Target, the putative HNH nuclease YajD from Bacillota: MAIKKQCSKIGCKNLIPRNQKPPYCKEHINEFKQLTSRNRQIQKDEYDEFYSSTPWKKMRAYILSKHNYMCAECKERGELQFADTVHHKQPIREPEGWELRLVESNLVPLCRSCHNKAHREKGGNYNG

Starting binder, a 122-residue nanobody: QVQLVESGGGSVQPGGSLRLSCVVSGYTSGIPATGWFRQVPGKGLEWVSGIVLKTGNTYYADSVKGRFTISQDNAKNTVYLQMNSLKPEDTAMYYCAALYVDIDDGRAYLYWGKGTQVTVSS

Computed backbone of the complex, before any changes:
Amino acid sequence: MAIKKQCSKIGCKNLIPRNQKPPYCKEHINEFKQLTSRNRQIQKDEYDEFYSSTPWKKMRAYILSKHNYMCAECKERGELQFADTVHHKQPIREPEGWELRLVESNLVPLCRSCHNKAHREKGGNYNG
Amino acid sequence: QVQLVESGGGSVQPGGSLRLSCVVSGYTSGIPATGWFRQVPGKGLEWVSGIVLKTGNTYYADSVKGRFTISQDNAKNTVYLQMNSLKPEDTAMYYCAALYVDIDDGRAYLYWGKGTQVTVSS
Repeated sequence: MAIKKQCSKIGCKNLIPRNQKPPYCKEHINEFKQLTSRNRQIQKDEYDEFYSSTPWKKMRAYILSKHNYMCAECKERGELQFADTVHHKQPIREPEGWELRLVESNLVPLCRSCHNKAHREKGGNYNG
Repeated sequence: QVQLVESGGGSVQPGGSLRLSCVVSGYTSGIPATGWFRQVPGKGLEWVSGIVLKTGNTYYADSVKGRFTISQDNAKNTVYLQMNSLKPEDTAMYYCAALYVDIDDGRAYLYWGKGTQVTVSS
């Protein structure tokens, strides 16, 4: 006689094999799958949390203001363009870049065109 | 939200002058910088001039330096571009742009006007 246990849905009396994982009956397994998928969607990785953090938002605004809102790479070419993002020279997804994520020397204000070029040349991922 | 309305464009002979105006409305307290861009049909957008409102610092493309003057009137939320000694190569659609920095997310956004045409020809 196979050993069975009760479905883990509150109030459900359906029996399932004792070692079944996940511990939900056929009637409730889809609800569990839907909840698990939704929870993955709302979980943020560490880098998303950094880019939404108050320290980053303050540092980005500071860097933009310090550079008079101008793209640094355009300025070096003798061209003028507004910066709309702040780029990490060392990507924060790499260990060295993570340690430098709020360090001013690792931050450069760029326009969209220069920012896109910097990503293609480094092959790195970016979230602003 | 932020809206920009340009005026003052028109047709002028070489050597003439025009004054462009850009009235900025909406959430103006978050706008640290404004500027002018231009576009010749079939060409890319060219930055012409900019002003940092807090410091009053002004910036000009080499092609207009000495001929164009950007200024602001904060009481009227208006930015001006005085264009003197106009040349045929100054013919373009002129756009006002405002850089908005959102204090909540710290991101910079660029808002554009619809443009005003400047034509310099004999």

The site on YajD comprised a helical face (K57, R60, A61, L64), two loop segments (N68 to M70 and L80 to A83) and the strand residue D84. The starting nanobody gathered mostly nonpolar side chains around target Y69 and F82, while its CDR3 backbone hydrogen-bonded to target K57 and R60. Numbering is sequential along each chain and follows no antibody scheme.

All structures were predicted, and effects on binding were computed from their interfaces rather than measured. Each step made replacements in the best binder so far, called the reference.

## Step 1: positions 99 and 110

Introducing L to S at position 99 and L to K at position 110 lowered the predicted affinity. These CDR3 leucines had rested against target Y69 and F82, respectively, and the variant could not be placed reliably. Polar side chains probably made poor partners for the two rings.

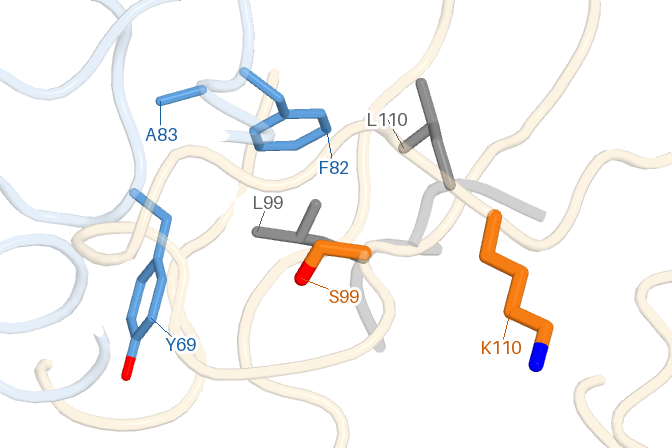
L to S at 99 and L to K at 110, laid onto the reference pose, with old side chains gray, new ones orange and target Y69, F82 and A83 blue. Throughout, dashed lines are the polar contacts of just the one model drawn; the text follows the consensus of the predictions, so the two can differ.

## Step 2: positions 35 and 105

Given G to M at position 35 and D to Q at position 105, the variant was expected to fall short of the reference. G35 in CDR1 had grazed target F82, and D105 in CDR3 had bonded through its backbone to target R60. No dependable complex emerged. Methionine may have lacked room where glycine fitted, though either replacement could have been responsible.

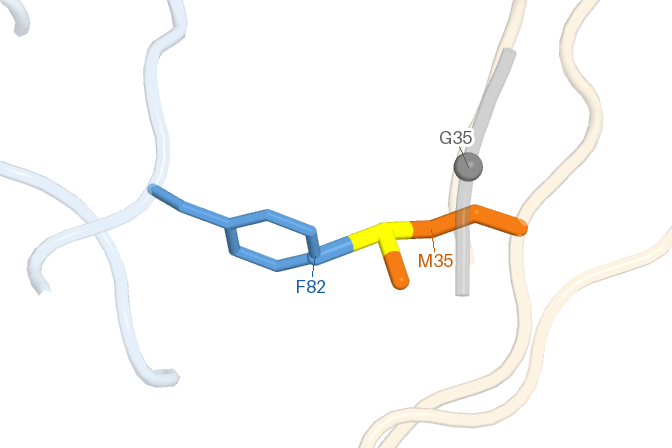
G to M at 35, beside target F82.

## Step 3: positions 34 and 99

With T to I at position 34 and L to W at position 99, computed affinity fell. T34 in CDR1 had only brushed target F82, whereas L99 had lain against target Y69. The new binding mode was uncertain, but tryptophan's bulk may have suited that spot poorly despite its hydrophobicity.

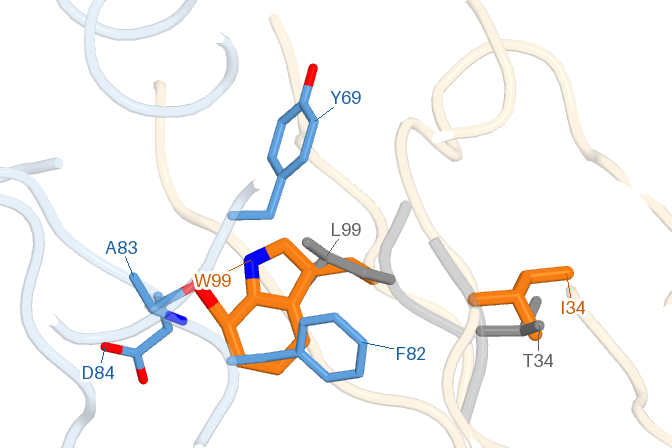
L to W at 99 and T to I at 34, with target Y69, F82, A83 and D84.

## Step 4: positions 34 and 103

Bearing T to F at position 34 and I to V at position 103, the binder was predicted to bind more strongly, and it became the reference. F34 still only skimmed target F82. In CDR3, V103 made a backbone hydrogen bond to target R60, where isoleucine had held no lasting contact.

Elsewhere, binder W47 reached target M70, binder N57 bonded to target N68, and binder Y59 moved from target M70 to L80. Binder F37 lost target Q81, and binder D104 lost its backbone bond to target K57. This suggested an indirect resettling of the interface, attributable to neither replacement alone.

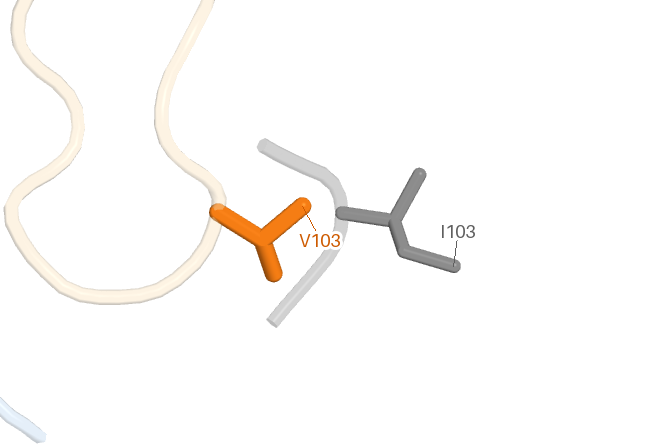
I to V at 103, with no target residue near enough to draw.

## Step 5: positions 57 and 108

Introducing N to I at position 57 and A to S at position 108 raised the modelled affinity, and both were carried forward. In CDR2, I57 gave up asparagine's hydrogen bond to target N68 and hardly met it. In CDR3, S108 kept alanine's packing and backbone pairing with target D84 and added a hydrogen bond to the backbone of target A83.

Binder Y59 regained target M70 and the backbone of binder G106 bonded to target T85, while binder V101 lost a contact with target L64. A small hydroxyl plausibly suited this strand edge, although its contribution was not isolated.

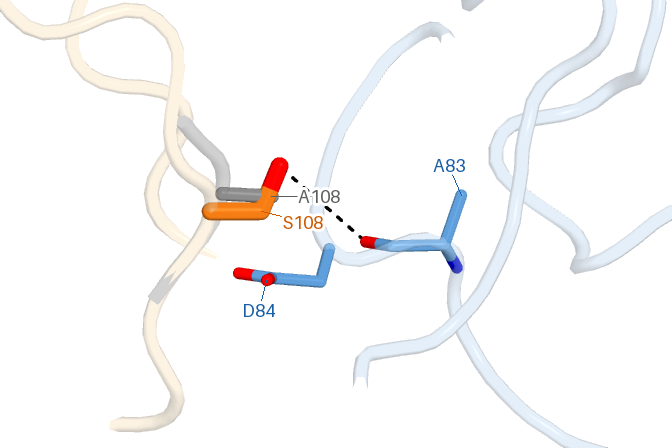
A to S at 108, beside target A83 and D84.

## Step 6: positions 33 and 99

Given A to H at position 33 and L to R at position 99, the variant was expected to fall far below the reference. A33 in CDR1 had sat against target F82, and L99 by now touched both target Y69 and F82. The variant found no convincing placement, perhaps because larger, polar groups crowded this nonpolar patch.

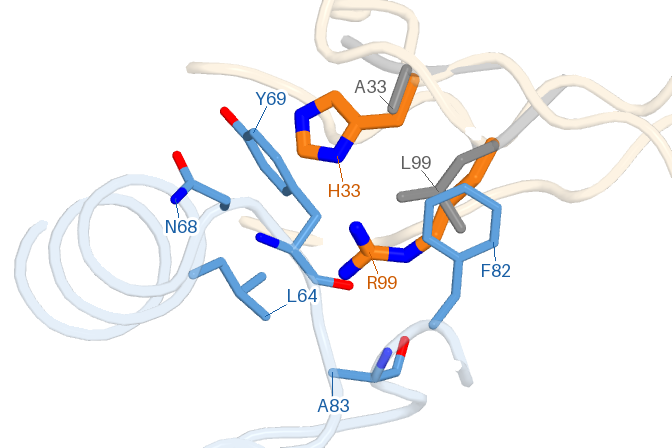
L to R at 99 and A to H at 33, laid onto the reference pose near target Y69 and F82.

## Step 7: positions 33 and 107

With A to Y at position 33 and R to H at position 107, predicted affinity dropped sharply. A33 had adjoined target F82, while R107 in CDR3 had formed a salt bridge with target D84, close to the like charge of target R112. Tyrosine may have been too large for alanine's place, but without a trustworthy complex the cause remained open.

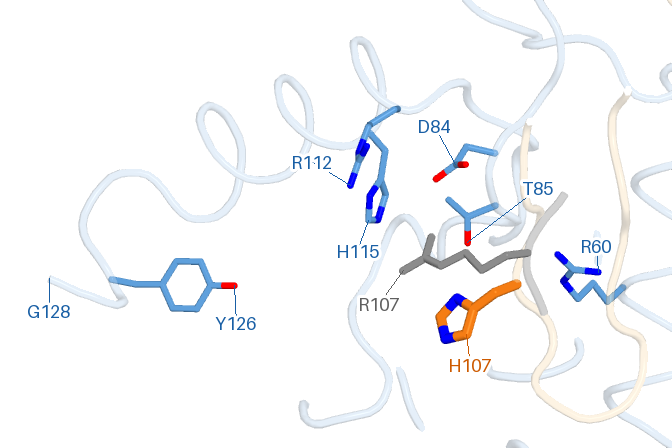
R to H at 107, with target residues including R60, D84 and R112.

## Step 8: positions 107 and 108

Bearing R to Y at position 107 and S to Y at position 108, the binder was modelled to bind much more weakly. The old pair had held target D84 by a salt bridge and backbone pairing, with serine also bonding to target A83. The new contacts could not be established. Two adjacent rings may have kept CDR3 from approaching the strand.

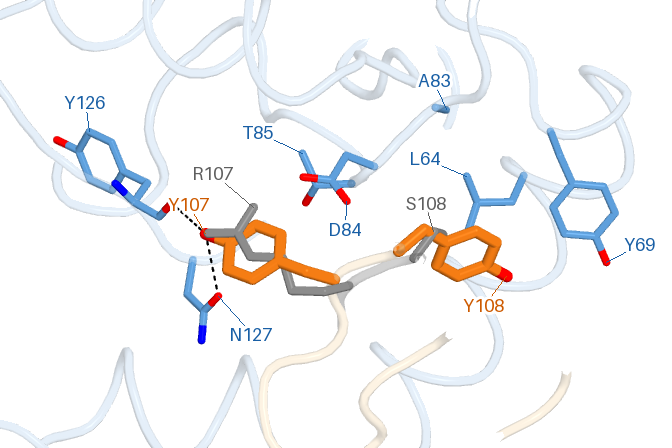
S to Y at 108 and R to Y at 107, with target residues including A83, D84 and T85.

## Step 9: positions 101 and 102

Introducing V to W at position 101 and D to Y at position 102 greatly lowered the computed affinity. In CDR3, V101 had leaned on target Y69, and D102 had scarcely reached target R60. No reliable arrangement was found. Overfilling the space beside target Y69 was one plausible cause, and distortion of the loop another.

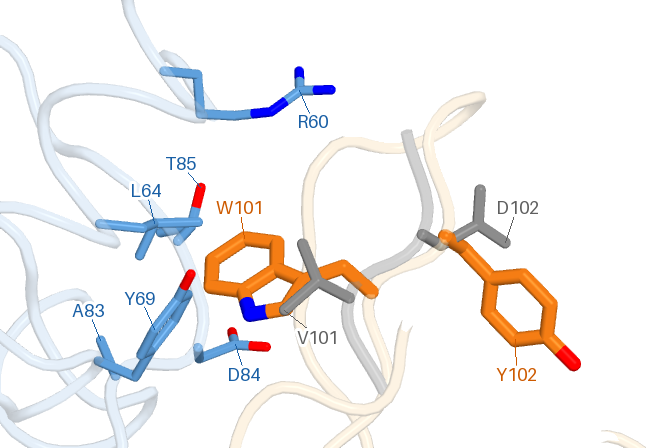
V to W at 101 and D to Y at 102, laid onto the reference pose near target R60, L64 and Y69.

## Step 10: positions 103 and 108

Given V to R at position 103 and S to R at position 108, the variant was expected to trail the reference by a wide margin. V103 had touched target K57 and bonded through its backbone to target R60, while S108 had engaged target A83 and D84. The variant's placement was unresolved. Arginine probably met repulsion at the basic helix, too little room at the strand, or both.

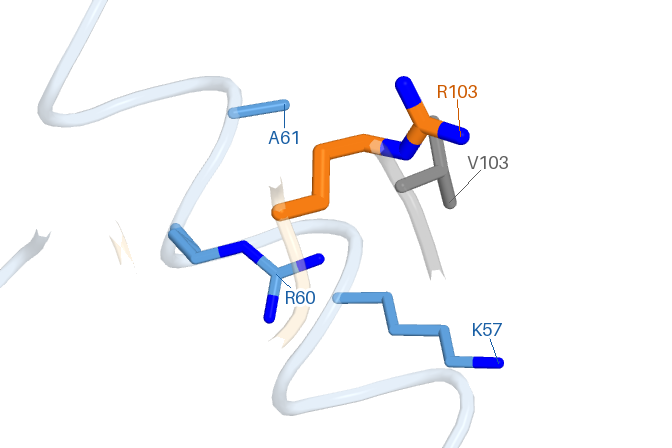
V to R at 103, laid onto the reference pose near target K57, R60 and A61.

## Step 11: positions 106 and 108

With G to L at position 106 and S to Y at position 108, modelled affinity fell steeply. G106 had offered its backbone to target T85, next to the bonds from S108 to target A83 and D84. Although no credible complex was obtained, the result fitted the idea that close backbone contact here needed small residues.

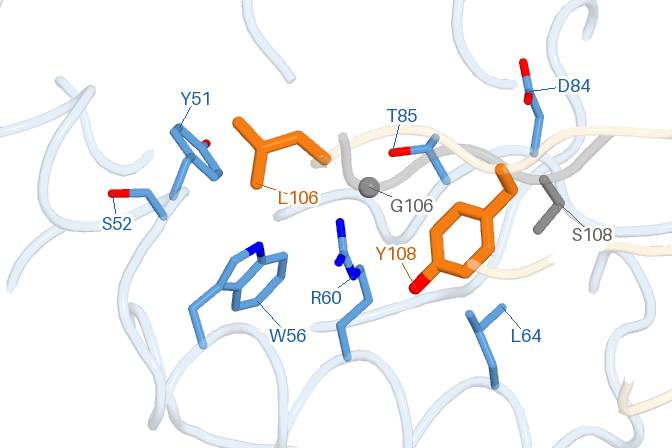
S to Y at 108 and G to L at 106, with target residues including R60, D84 and T85.

## Step 12: positions 59 and 99

Bearing Y to S at position 59 and L to Q at position 99, the binder was predicted to bind far less strongly. Y59 in CDR2 had hydrogen-bonded to target N68 and spread across target N68, M70 and L80, a span serine could hardly cover. Glutamine put an amide where leucine had met target Y69 and F82. Either loss might explain why the variant had no well-defined pose.

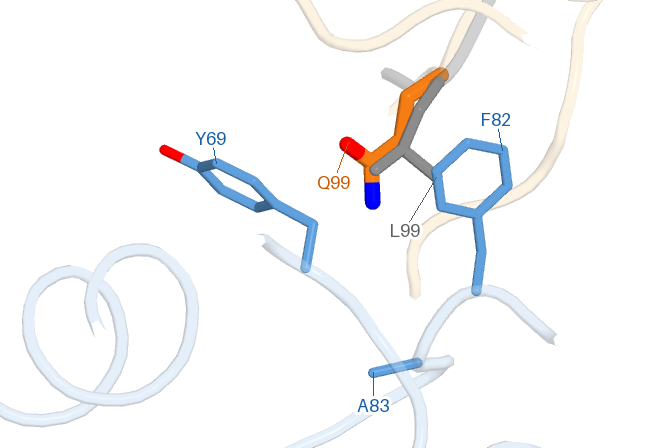
L to Q at 99, laid onto the reference pose near target Y69, F82 and A83.

## Step 13: positions 35 and 52

Introducing G to R at position 35 and V to Y at position 52 cut the expected affinity severely. G35 had lain at the fringe of target F82, and V52 in CDR2 had nestled against target N68 and Y69. The new geometry was uncertain, but both replacements added considerable bulk, so crowding seemed likely.

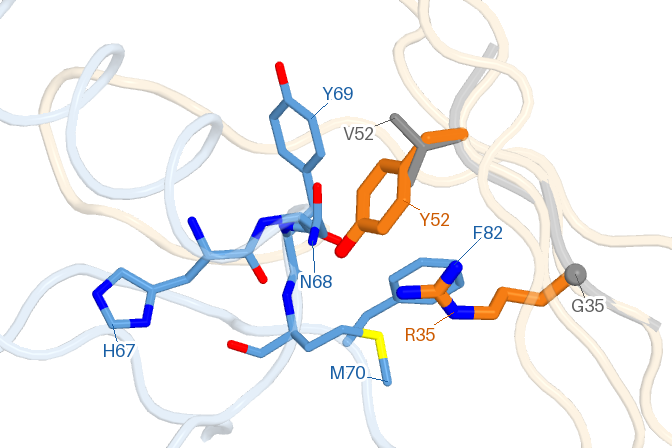
V to Y at 52 and G to R at 35, laid onto the reference pose near target N68, Y69 and F82.

## Step 14: positions 104 and 107

Given D to E at position 104 and R to H at position 107, the variant was expected to surpass the reference, and it took over that role. E104 preserved the salt bridge that aspartate had by then formed with target K57. H107 exchanged arginine's salt bridge with target D84 for a hydrogen bond and packing, and binder S108 gained a backbone hydrogen bond to the same aspartate.

Removing a positive charge near target R112 may have helped, as may glutamate's longer reach. Since the same histidine had appeared in step 7, tyrosine at 33 became the likelier cause of that decline.

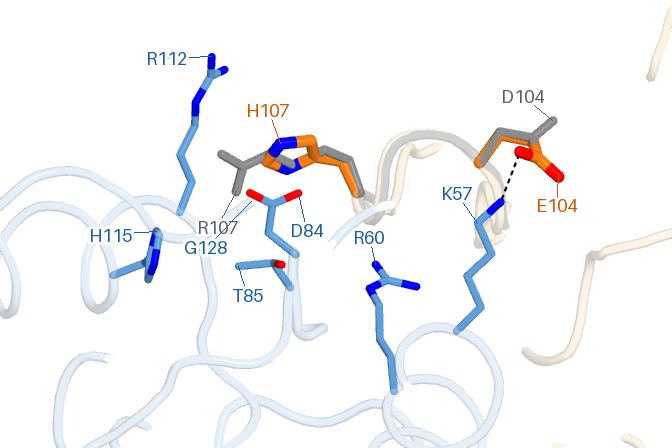
R to H at 107 and D to E at 104, with target residues including K57, D84 and R112.

## Step 15: positions 33 and 102

With A to G at position 33 and D to S at position 102, predicted affinity declined. Glycine lost alanine's contact with target F82, while S102 remained as marginal to target R60 as aspartate had been. The missing methyl group was the simplest explanation, though it was not tested alone.

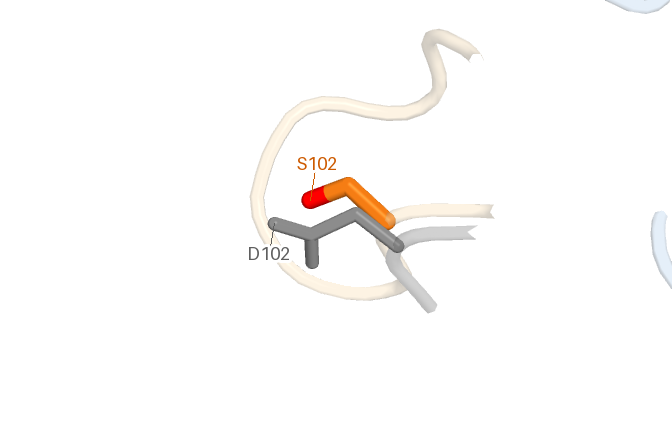
D to S at 102, with no target residue close enough to show.

## Step 16: positions 34 and 99

Bearing F to L at position 34 and L to Q at position 99, the binder was computed to bind much less strongly. F34 had made only glancing contact with target F82, whereas L99 had bridged target Y69 and F82. The variant could not be positioned with confidence, and suspicion again fell on the loss of L99.

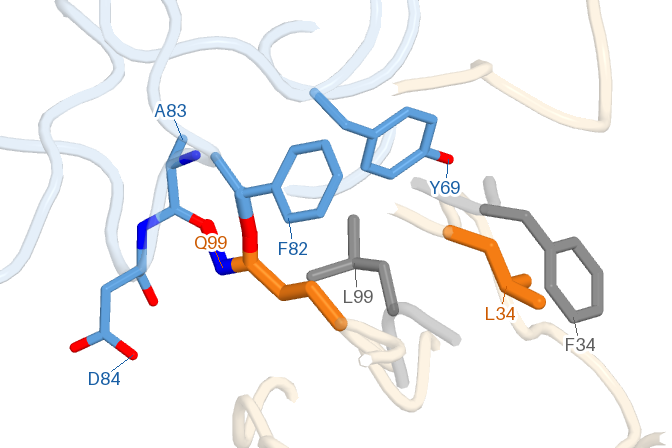
L to Q at 99 and F to L at 34, with target Y69, F82, A83 and D84.

## Step 17: positions 32 and 107

Introducing P to A at position 32 and H to R at position 107 raised the predicted affinity, and both were kept. A32 in CDR1 retained proline's contact with target Y69, but the pose shifted. The restored arginine gave up histidine's hold on target D84 and merely brushed target R60.

Binder V101 regained target L64, binder S108 bonded to target R60, and binder E104 traded its salt bridge with target K57 for a backbone bond. Binder V103 lost its contact with target K57, and binder G106 its bond to target T85. Removing proline may have allowed the shift, but these mixed changes did not clearly explain the gain.

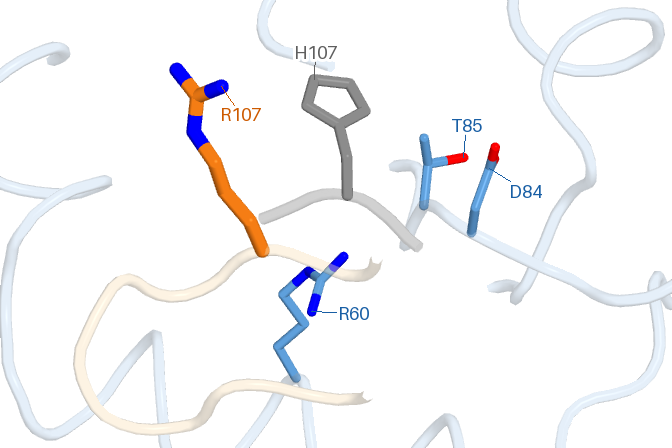
H to R at 107, with target R60, D84 and T85.

## The resulting design

The best design came from step 17 and was predicted to bind far better than the start, with a confidently modelled interface. It differed from the starting nanobody in carrying A32, F34, I57, V103, E104 and S108.

Final sequence: QVQLVESGGGSVQPGGSLRLSCVVSGYTSGIAAFGWFRQVPGKGLEWVSGIVLKTGITYYADSVKGRFTISQDNAKNTVYLQMNSLKPEDTAMYYCAALYVDVEDGRSYLYWGKGTQVTVSS

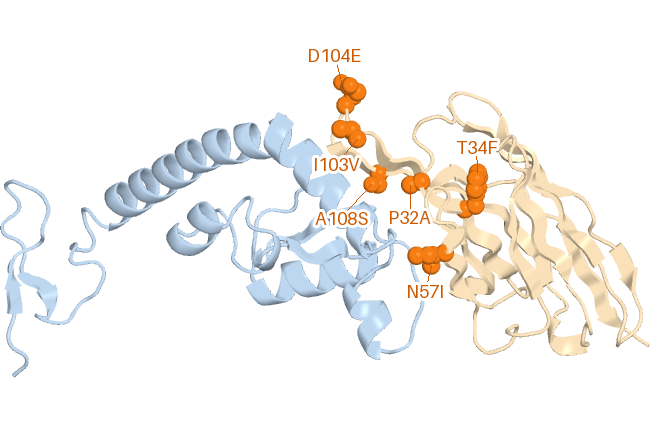
The whole final complex, with the target pale blue, the binder pale orange and side chains that differ from the start as orange spheres.

## What the predictions favored

The predictions favored compact nonpolar side chains around target Y69 and F82. Binder A32, V52 and V101 met the tyrosine, binder A33 and L110 met the phenylalanine, and binder L99 spanned both. Binder aromatics extended this patch: framework F37 and W47 touched target F82, W47 and Y59 covered target M70 and L80, and Y59 hydrogen-bonded to target N68.

Toward target K57, R60 and D84, they favored a CDR3 able to make backbone hydrogen bonds, with an acidic residue at 104, glycine at 106 and serine at 108. Position 107 accepted arginine or histidine, depending on context.

They disfavored every variant that replaced L99, moved position 33 away from alanine, shortened Y59, put a positive charge at 103 or 110, or introduced a bulky residue at 35, 52, 101, 106 or 108. Because replacements always came in pairs, each single-position preference remains an inference.